# Swaps in a minibinder against ribosomal protein uL6

The target is large ribosomal subunit protein uL6 from Neisseria meningitidis serogroup C.

Target sequence: MSRVAKNPVTVPAGVEVKFGTEALVIKGKNGELSFPLHSDVAIEFNDGKLAFVANNSSKQANAMSGTARALVSNMVKGVSEGFEKRLQLIGVGYRAQAQGKILNLSLGFSHPIVYEMPEGVSVQTPSQTEIVLTGSDKQVVGQVAAEIRAFRAPEPYKGKGVRYVGEVVVMKEAKKK

Starting binder sequence: GRELEIFARELIVKTIGKLLNGELEDKNIFMFIGEQIEKNKPYLSDEEKTAIMWAVFDFVMAFLKWYKENQ

Computed backbone of the complex, before any changes:
Amino acid sequence: MSRVAKNPVTVPAGVEVKFGTEALVIKGKNGELSFPLHSDVAIEFNDGKLAFVANNSSKQANAMSGTARALVSNMVKGVSEGFEKRLQLIGVGYRAQAQGKILNLSLGFSHPIVYEMPEGVSVQTPSQTEIVLTGSDKQVVGQVAAEIRAFRAPEPYKGKGVRYVGEVVVMKEAKKK
Amino acid sequence: GRELEIFARELIVKTIGKLLNGELEDKNIFMFIGEQIEKNKPYLSDEEKTAIMWAVFDFVMAFLKWYKENQ
Repeated sequence: MSRVAKNPVTVPAGVEVKFGTEALVIKGKNGELSFPLHSDVAIEFNDGKLAFVANNSSKQANAMSGTARALVSNMVKGVSEGFEKRLQLIGVGYRAQAQGKILNLSLGFSHPIVYEMPEGVSVQTPSQTEIVLTGSDKQVVGQVAAEIRAFRAPEPYKGKGVRYVGEVVVMKEAKKK
Repeated sequence: GRELEIFARELIVKTIGKLLNGELEDKNIFMFIGEQIEKNKPYLSDEEKTAIMWAVFDFVMAFLKWYKENQ
């Protein structure tokens, strides 16, 4: 009772849910996402809510139903509200500039760094040192953020590099001069 | 000094020329500028190359914004 009653995913107005042969399709104002169906999990849509039920009593089916609910909940939120990741550049002369779907960067190297956004991800640079990524797919937005951070991950002595806004970078005991 | 300013100005003109005649796509502007600096001024420090690269890029992008708004 309490797990089912607490865990259904509410599908807001403006979000359309369609059951295909191999996937649940979730469509909203921010785009369309597909969730692959798994034989261990039944998905039921009643009264504007998606319920996730294990098809058998195995621990694996129970875990898969919880995972499916969490992923679909994020997809519903993504197509209705969107997801955002913010990155910050720390270092003298480091700079980023969005140009449509292209992100141009300099990160202490003389060569240009150019990153093209995949479909469904938008980029903005509110300042020369701040990058904002938005999109409907939390996993894609997160992956893009991780790839950009990987161009120059924060180093442990001065924290120079690309970091997530709010990221705590563990520093070694050596102090700045 | 004055020599780098002349180079930057000439690179701006070259880049805009290529954009207007269709030889350079918008998405390739930053890469093109960096390549031209490395080709013609390889001896500059990374700091100097980066400063010129952004100065040229900023001007080209401001020009493109003006050009597209006044078509």

All structures and binding effects described here are computed, and none is measured.

## Step 1: F30Y

Q: Binder F30, in helix 2, rests against target N104, L105, P112 and V114. What does adding a hydroxyl with F30Y do?

A: The variant is predicted to bind worse than the parent sequence, the best design so far. Y30 gains hydrogen bonds to target S106 and the L105 backbone but loses V114, while binder K49 leaves target S110 and binder W54 leaves target L105. The new bonds probably do not repay the lost packing.

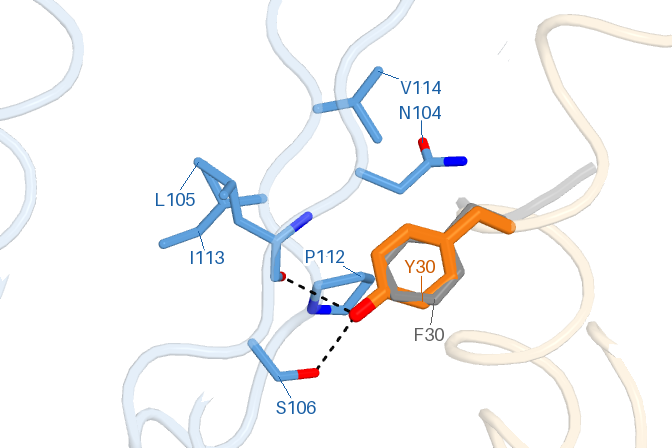
F30Y is shown near target N104, L105, S106, P112 and V114, with the old side chain gray, the new one orange and target residues blue. Dashes in these pictures mark polar contacts in a single prediction; a bond that most other predictions lack is treated as absent in the text.

## Step 2: F30L

Q: How does F30L fare, putting leucine where the ring meets target N104, L105, P112 and V114?

A: It is far less likely to bind, by the model, and has no reliable pose. Leucine is hydrophobic but may be too short to span this patch.

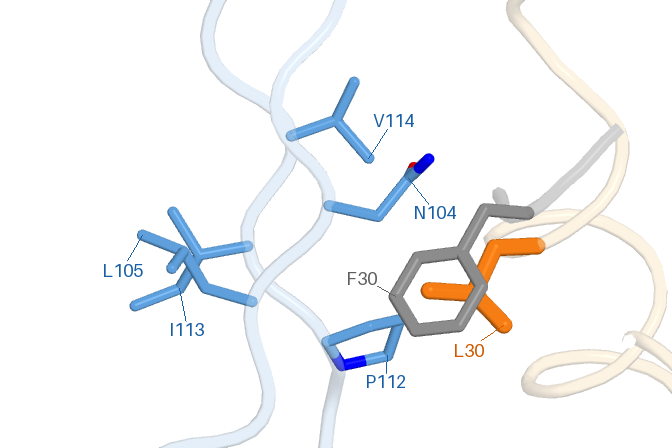
F30L is shown with target N104, L105, P112 and V114.

## Step 3: F30I

Q: F30I offers the same patch isoleucine in place of the ring. What follows?

A: The swap is predicted to be very damaging, leaving the binder's placement uncertain. Short reach is again a plausible cause, and branching near the backbone may suit the helix poorly.

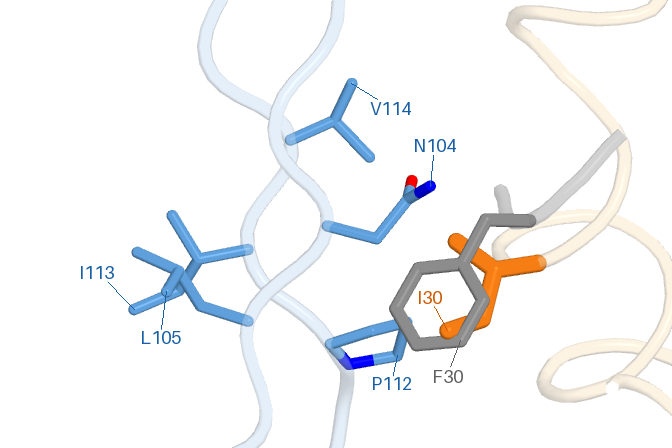
F30I appears beside target N104, L105, P112 and V114.

## Step 4: D58K

Q: Binder D58, in helix 3, forms a salt bridge with target R95. What is the effect of D58K?

A: This design is predicted to bind much worse, and the model settles on no arrangement. Lysine presumably turns an attraction to the positive arginine into repulsion.

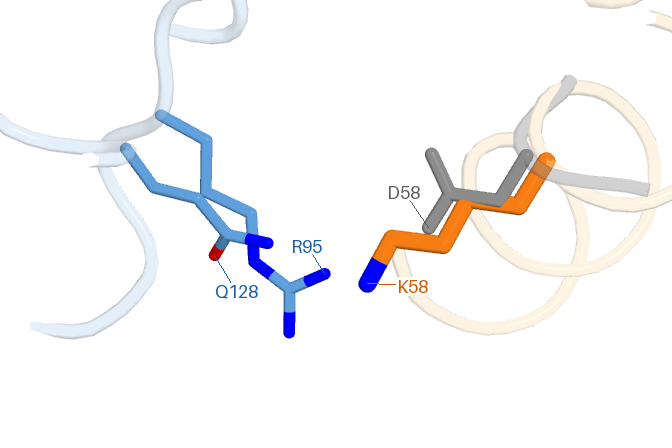
D58K is drawn with target R95 and Q128.

## Step 5: M53F

Q: Binder M53, in helix 3, lies against P112 in a target loop. How does M53F compare with the parent sequence?

A: By the model, it is much less likely to bind. No dependable complex emerges. Rings often pack well against proline, but this space may need a slimmer, more flexible chain.

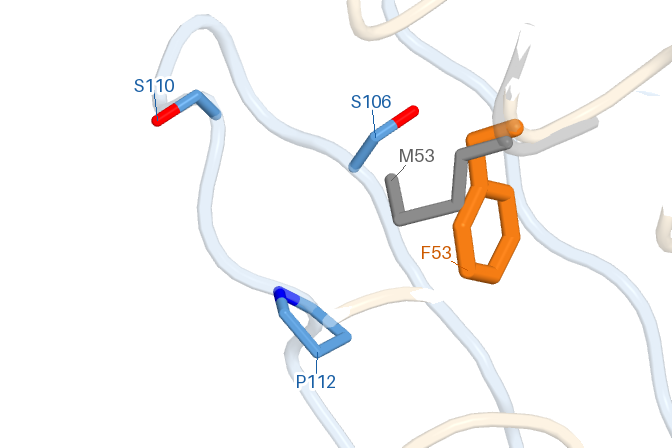
M53F, laid onto the earlier design's pose, is shown with target S106, S110 and P112.

## Step 6: K49E

Q: Binder K49, in helix 3, touches target S110. What happens when K49E reverses its charge?

A: The reversal is predicted to be severely damaging, and the docking becomes uncertain. Contact with a neutral serine does not explain so large an effect. Repulsion from the binder's own nearby D46 is one possibility.

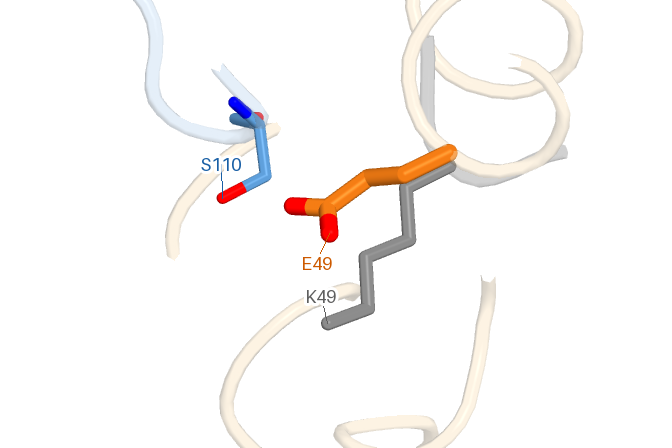
K49E is shown next to target S110.

## Step 7: I29A

Q: Binder I29, in helix 2, only grazes target Q99. What comes of trimming it with I29A?

A: The trimmed binder is predicted to bind worse and lacks a trustworthy pose. So faint a contact hardly accounts for that; isoleucine may instead support the binder's own fold.

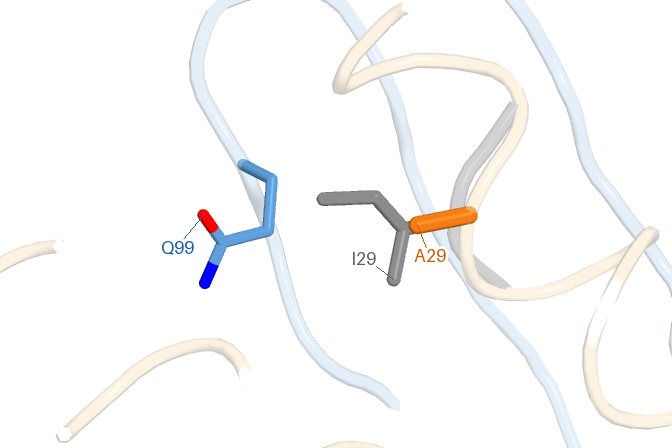
I29A is drawn beside target Q99.

## Step 8: W54N

Q: Binder W54, in helix 3, covers target strand residues R95, Q97, N104, L105 and S106, and hydrogen-bonds to S106. What does W54N do?

A: The swap is predicted to be highly damaging, and the model cannot place the binder with confidence. Asparagine can donate hydrogen bonds, but probably lacks the reach and broad surface of tryptophan.

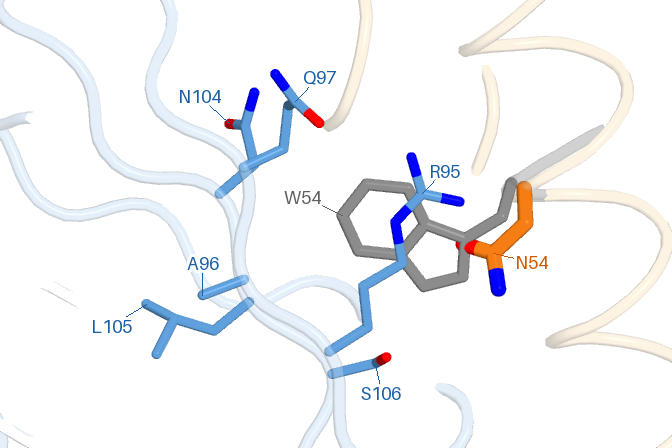
W54N, laid onto the earlier design's pose, appears with target R95, Q97, N104, L105 and S106.

## Step 9: D58Q

Q: D58Q puts a neutral amide in place of the aspartate paired with target R95. What is the outcome?

A: The variant is far less likely to bind, by the model, with no well-defined pose. Together with D58K, this suggests that the negative charge matters and polarity alone is not enough.

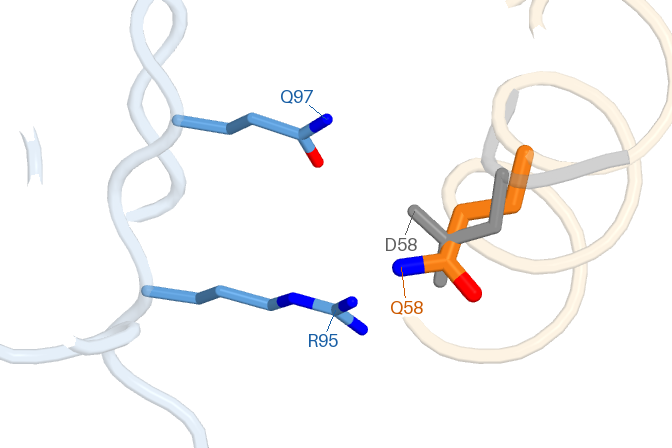
D58Q is shown with target R95 and Q97.

## Step 10: W54F

Q: Binder W54 lies across the target strands and bonds to target S106. How does another aromatic residue fare in W54F?

A: It is predicted to bind much worse, and no convincing complex forms. Phenylalanine is smaller and has no ring NH to donate. Given W54N as well, the site seems to need tryptophan's size, perhaps together with its hydrogen bond.

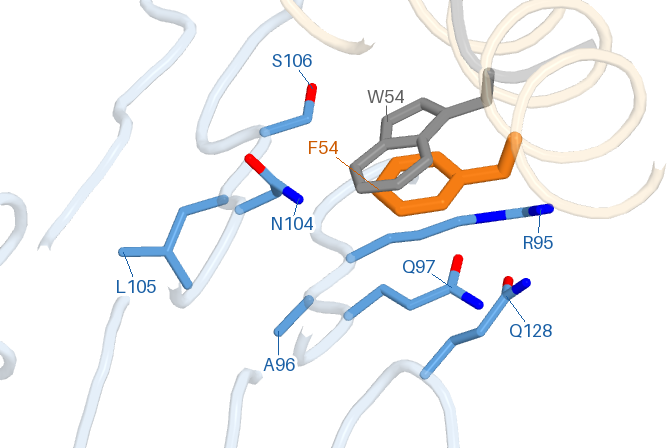
W54F is drawn among target R95, Q97, N104, L105 and S106.

## Step 11: D26F

Q: Binder D26, in helix 2, has a backbone hydrogen bond with target Q99. What does D26F change?

A: The swap is predicted to be damaging, and the pose is in doubt. A backbone bond does not directly explain a side-chain preference, though aspartate may help shape this end of the helix.

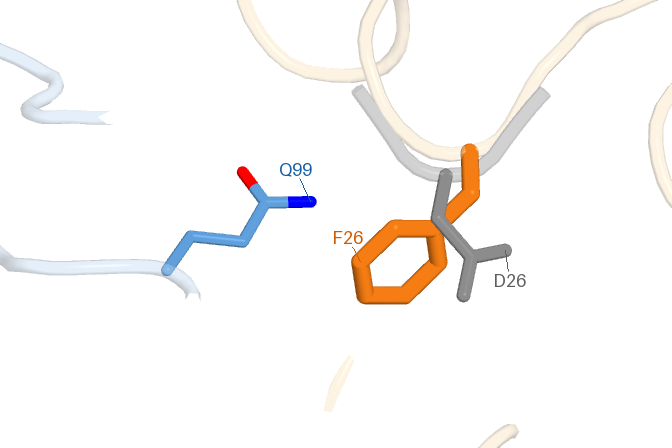
D26F appears beside target Q99.

## Step 12: G34F

Q: Binder G34, in helix 2, makes only faint contact with target P112. What is the result of G34F?

A: The variant is predicted to bind better and becomes the parent sequence. F34 lies against target loop residues S110, H111 and P112. Binder residues F30 and W54 lose contact with target L105, and binder K49 with target S110. The ring likely repays these losses by filling space that glycine leaves empty, and replacing glycine may also steady the helix.

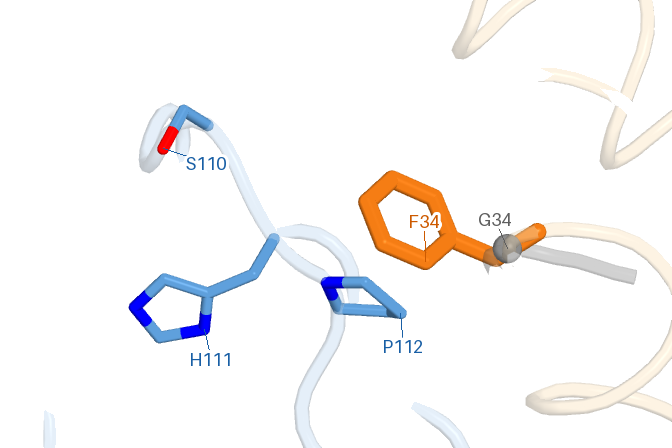
G34F is shown with target S110, H111 and P112.

## Step 13: F30H

Q: With F34 in place, binder F30 touches target N104 and P112. How does F30H fare?

A: By the model, it is much less likely to bind than the parent sequence, and its placement is unresolved. Histidine's smaller, polar ring probably suits this partly hydrophobic patch poorly.

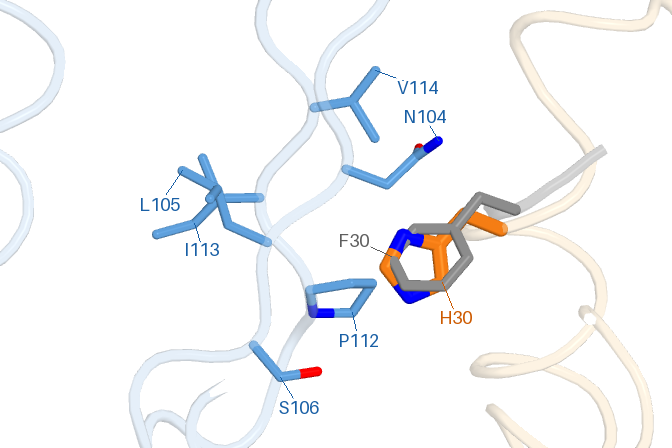
F30H is drawn near target N104, P112 and V114.

## Step 14: F30M

Q: F30M replaces the ring against target N104 and P112 with a flexible chain. What follows?

A: The swap is predicted to be advantageous and joins G34F in the parent sequence. M30 keeps both contacts and reaches target V114, while binder F57 gains contact with target N104. Methionine may fit because it is nonpolar, unlike histidine or tyrosine's hydroxyl, and longer than leucine or isoleucine. However, the tyrosine, leucine and isoleucine variants lack F34, so the comparison is imperfect.

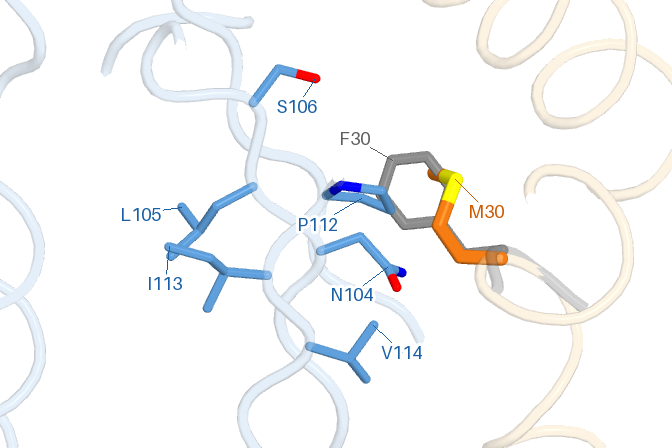
F30M is shown near target N104, P112 and V114.

## Step 15: F57Y

Q: Binder F57, in helix 3, sits against target Q97, Q99 and N104. What does F57Y do?

A: This variant is predicted to bind worse. Y57 still touches target Q97 and hydrogen-bonds to N104, but loses Q99, as does binder D26. The longer ring system may gain its bond at the cost of the fit around target Q99.

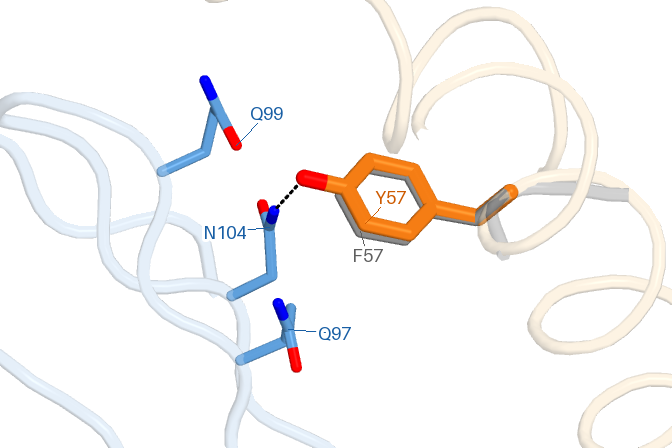
F57Y appears with target Q97, Q99 and N104.

## Step 16: I29R

Q: Binder I29 just brushes target Q99. What is the effect of a long, charged side chain in I29R?

A: The swap is predicted to be very damaging. R29 makes no closer contact, and binder residues D26 and F57 both lose their hold on target Q99. Taken with I29A, this suggests that isoleucine's hydrophobic bulk helps position its neighbors.

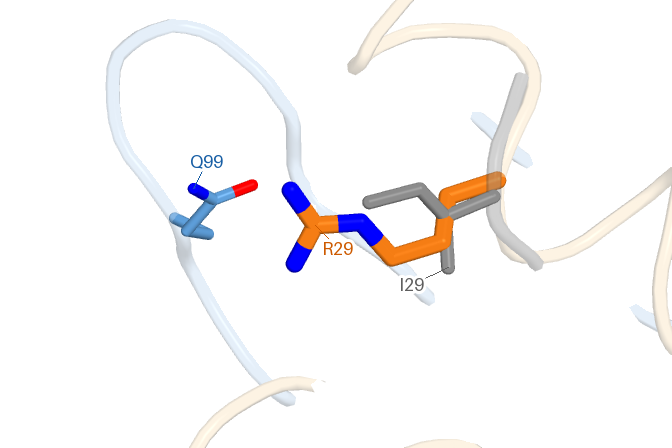
I29R is drawn next to target Q99.

## Step 17: F57Q

Q: F57Q puts an amide where the binder's ring meets target Q97, Q99 and N104. How does it fare?

A: The design is more likely to bind, by the model, and the swap is kept. Q57 gives up the N104 contact but hydrogen-bonds to target Q97 and Q99, and binder D58 gains a hydrogen bond to target Q97. A flexible amide probably matches these glutamines better than either ring does, engaging Q99 where tyrosine loses it.

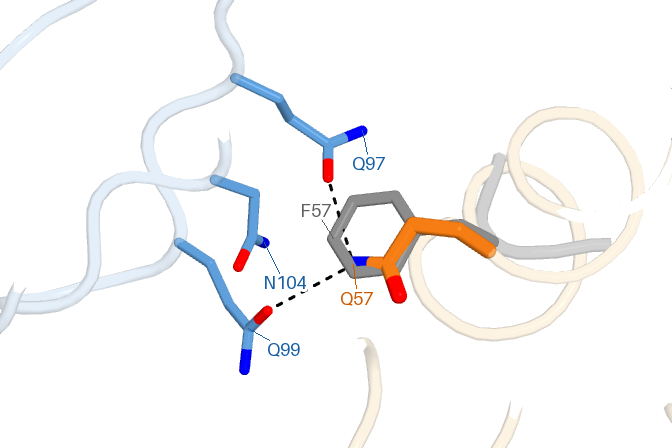
F57Q is shown with target Q97, Q99 and N104.

## The design with F30M/G34F/F57Q

The best design overall carries F30M/G34F/F57Q. It is predicted to bind far better than the starting binder, and the model is confident in its interface.

Final binder sequence: GRELEIFARELIVKTIGKLLNGELEDKNIMMFIFEQIEKNKPYLSDEEKTAIMWAVQDFVMAFLKWYKENQ

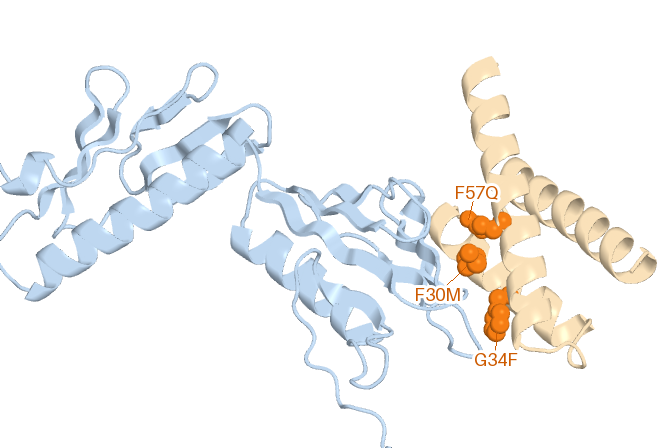
The final complex shows the target in pale blue, the binder in pale orange and the side chains of F30M/G34F/F57Q as orange spheres.

## What this target wants from a binder

On the target's strands, the predictions favor a broad aromatic anchor with polar partners beside it. Binder W54 covers target R95, Q97, N104 and S106 and bonds to S106. Binder position 58 needs a negative charge for target R95, and position 57 does best with glutamine, which bonds to target Q97 and Q99.

Around target P112, the predictions favor nonpolar side chains of the right shape: phenylalanine at binder position 34 against the loop, and flexible methionines at positions 30 and 53. They also favor keeping binder D26, I29 and K49, whose importance their contacts do not fully explain. Binder K27, M31, D46 and M61 also touch the target, but their preferences are untested.

The predictions argue against short branched or polar residues at binder position 30, a phenyl ring at 53, anything smaller than tryptophan at 54, and loss of the negative charge at 58. They also argue against trading existing contacts for a hydroxyl: tyrosines at positions 30 and 57 both add hydrogen bonding, yet both are predicted to bind worse.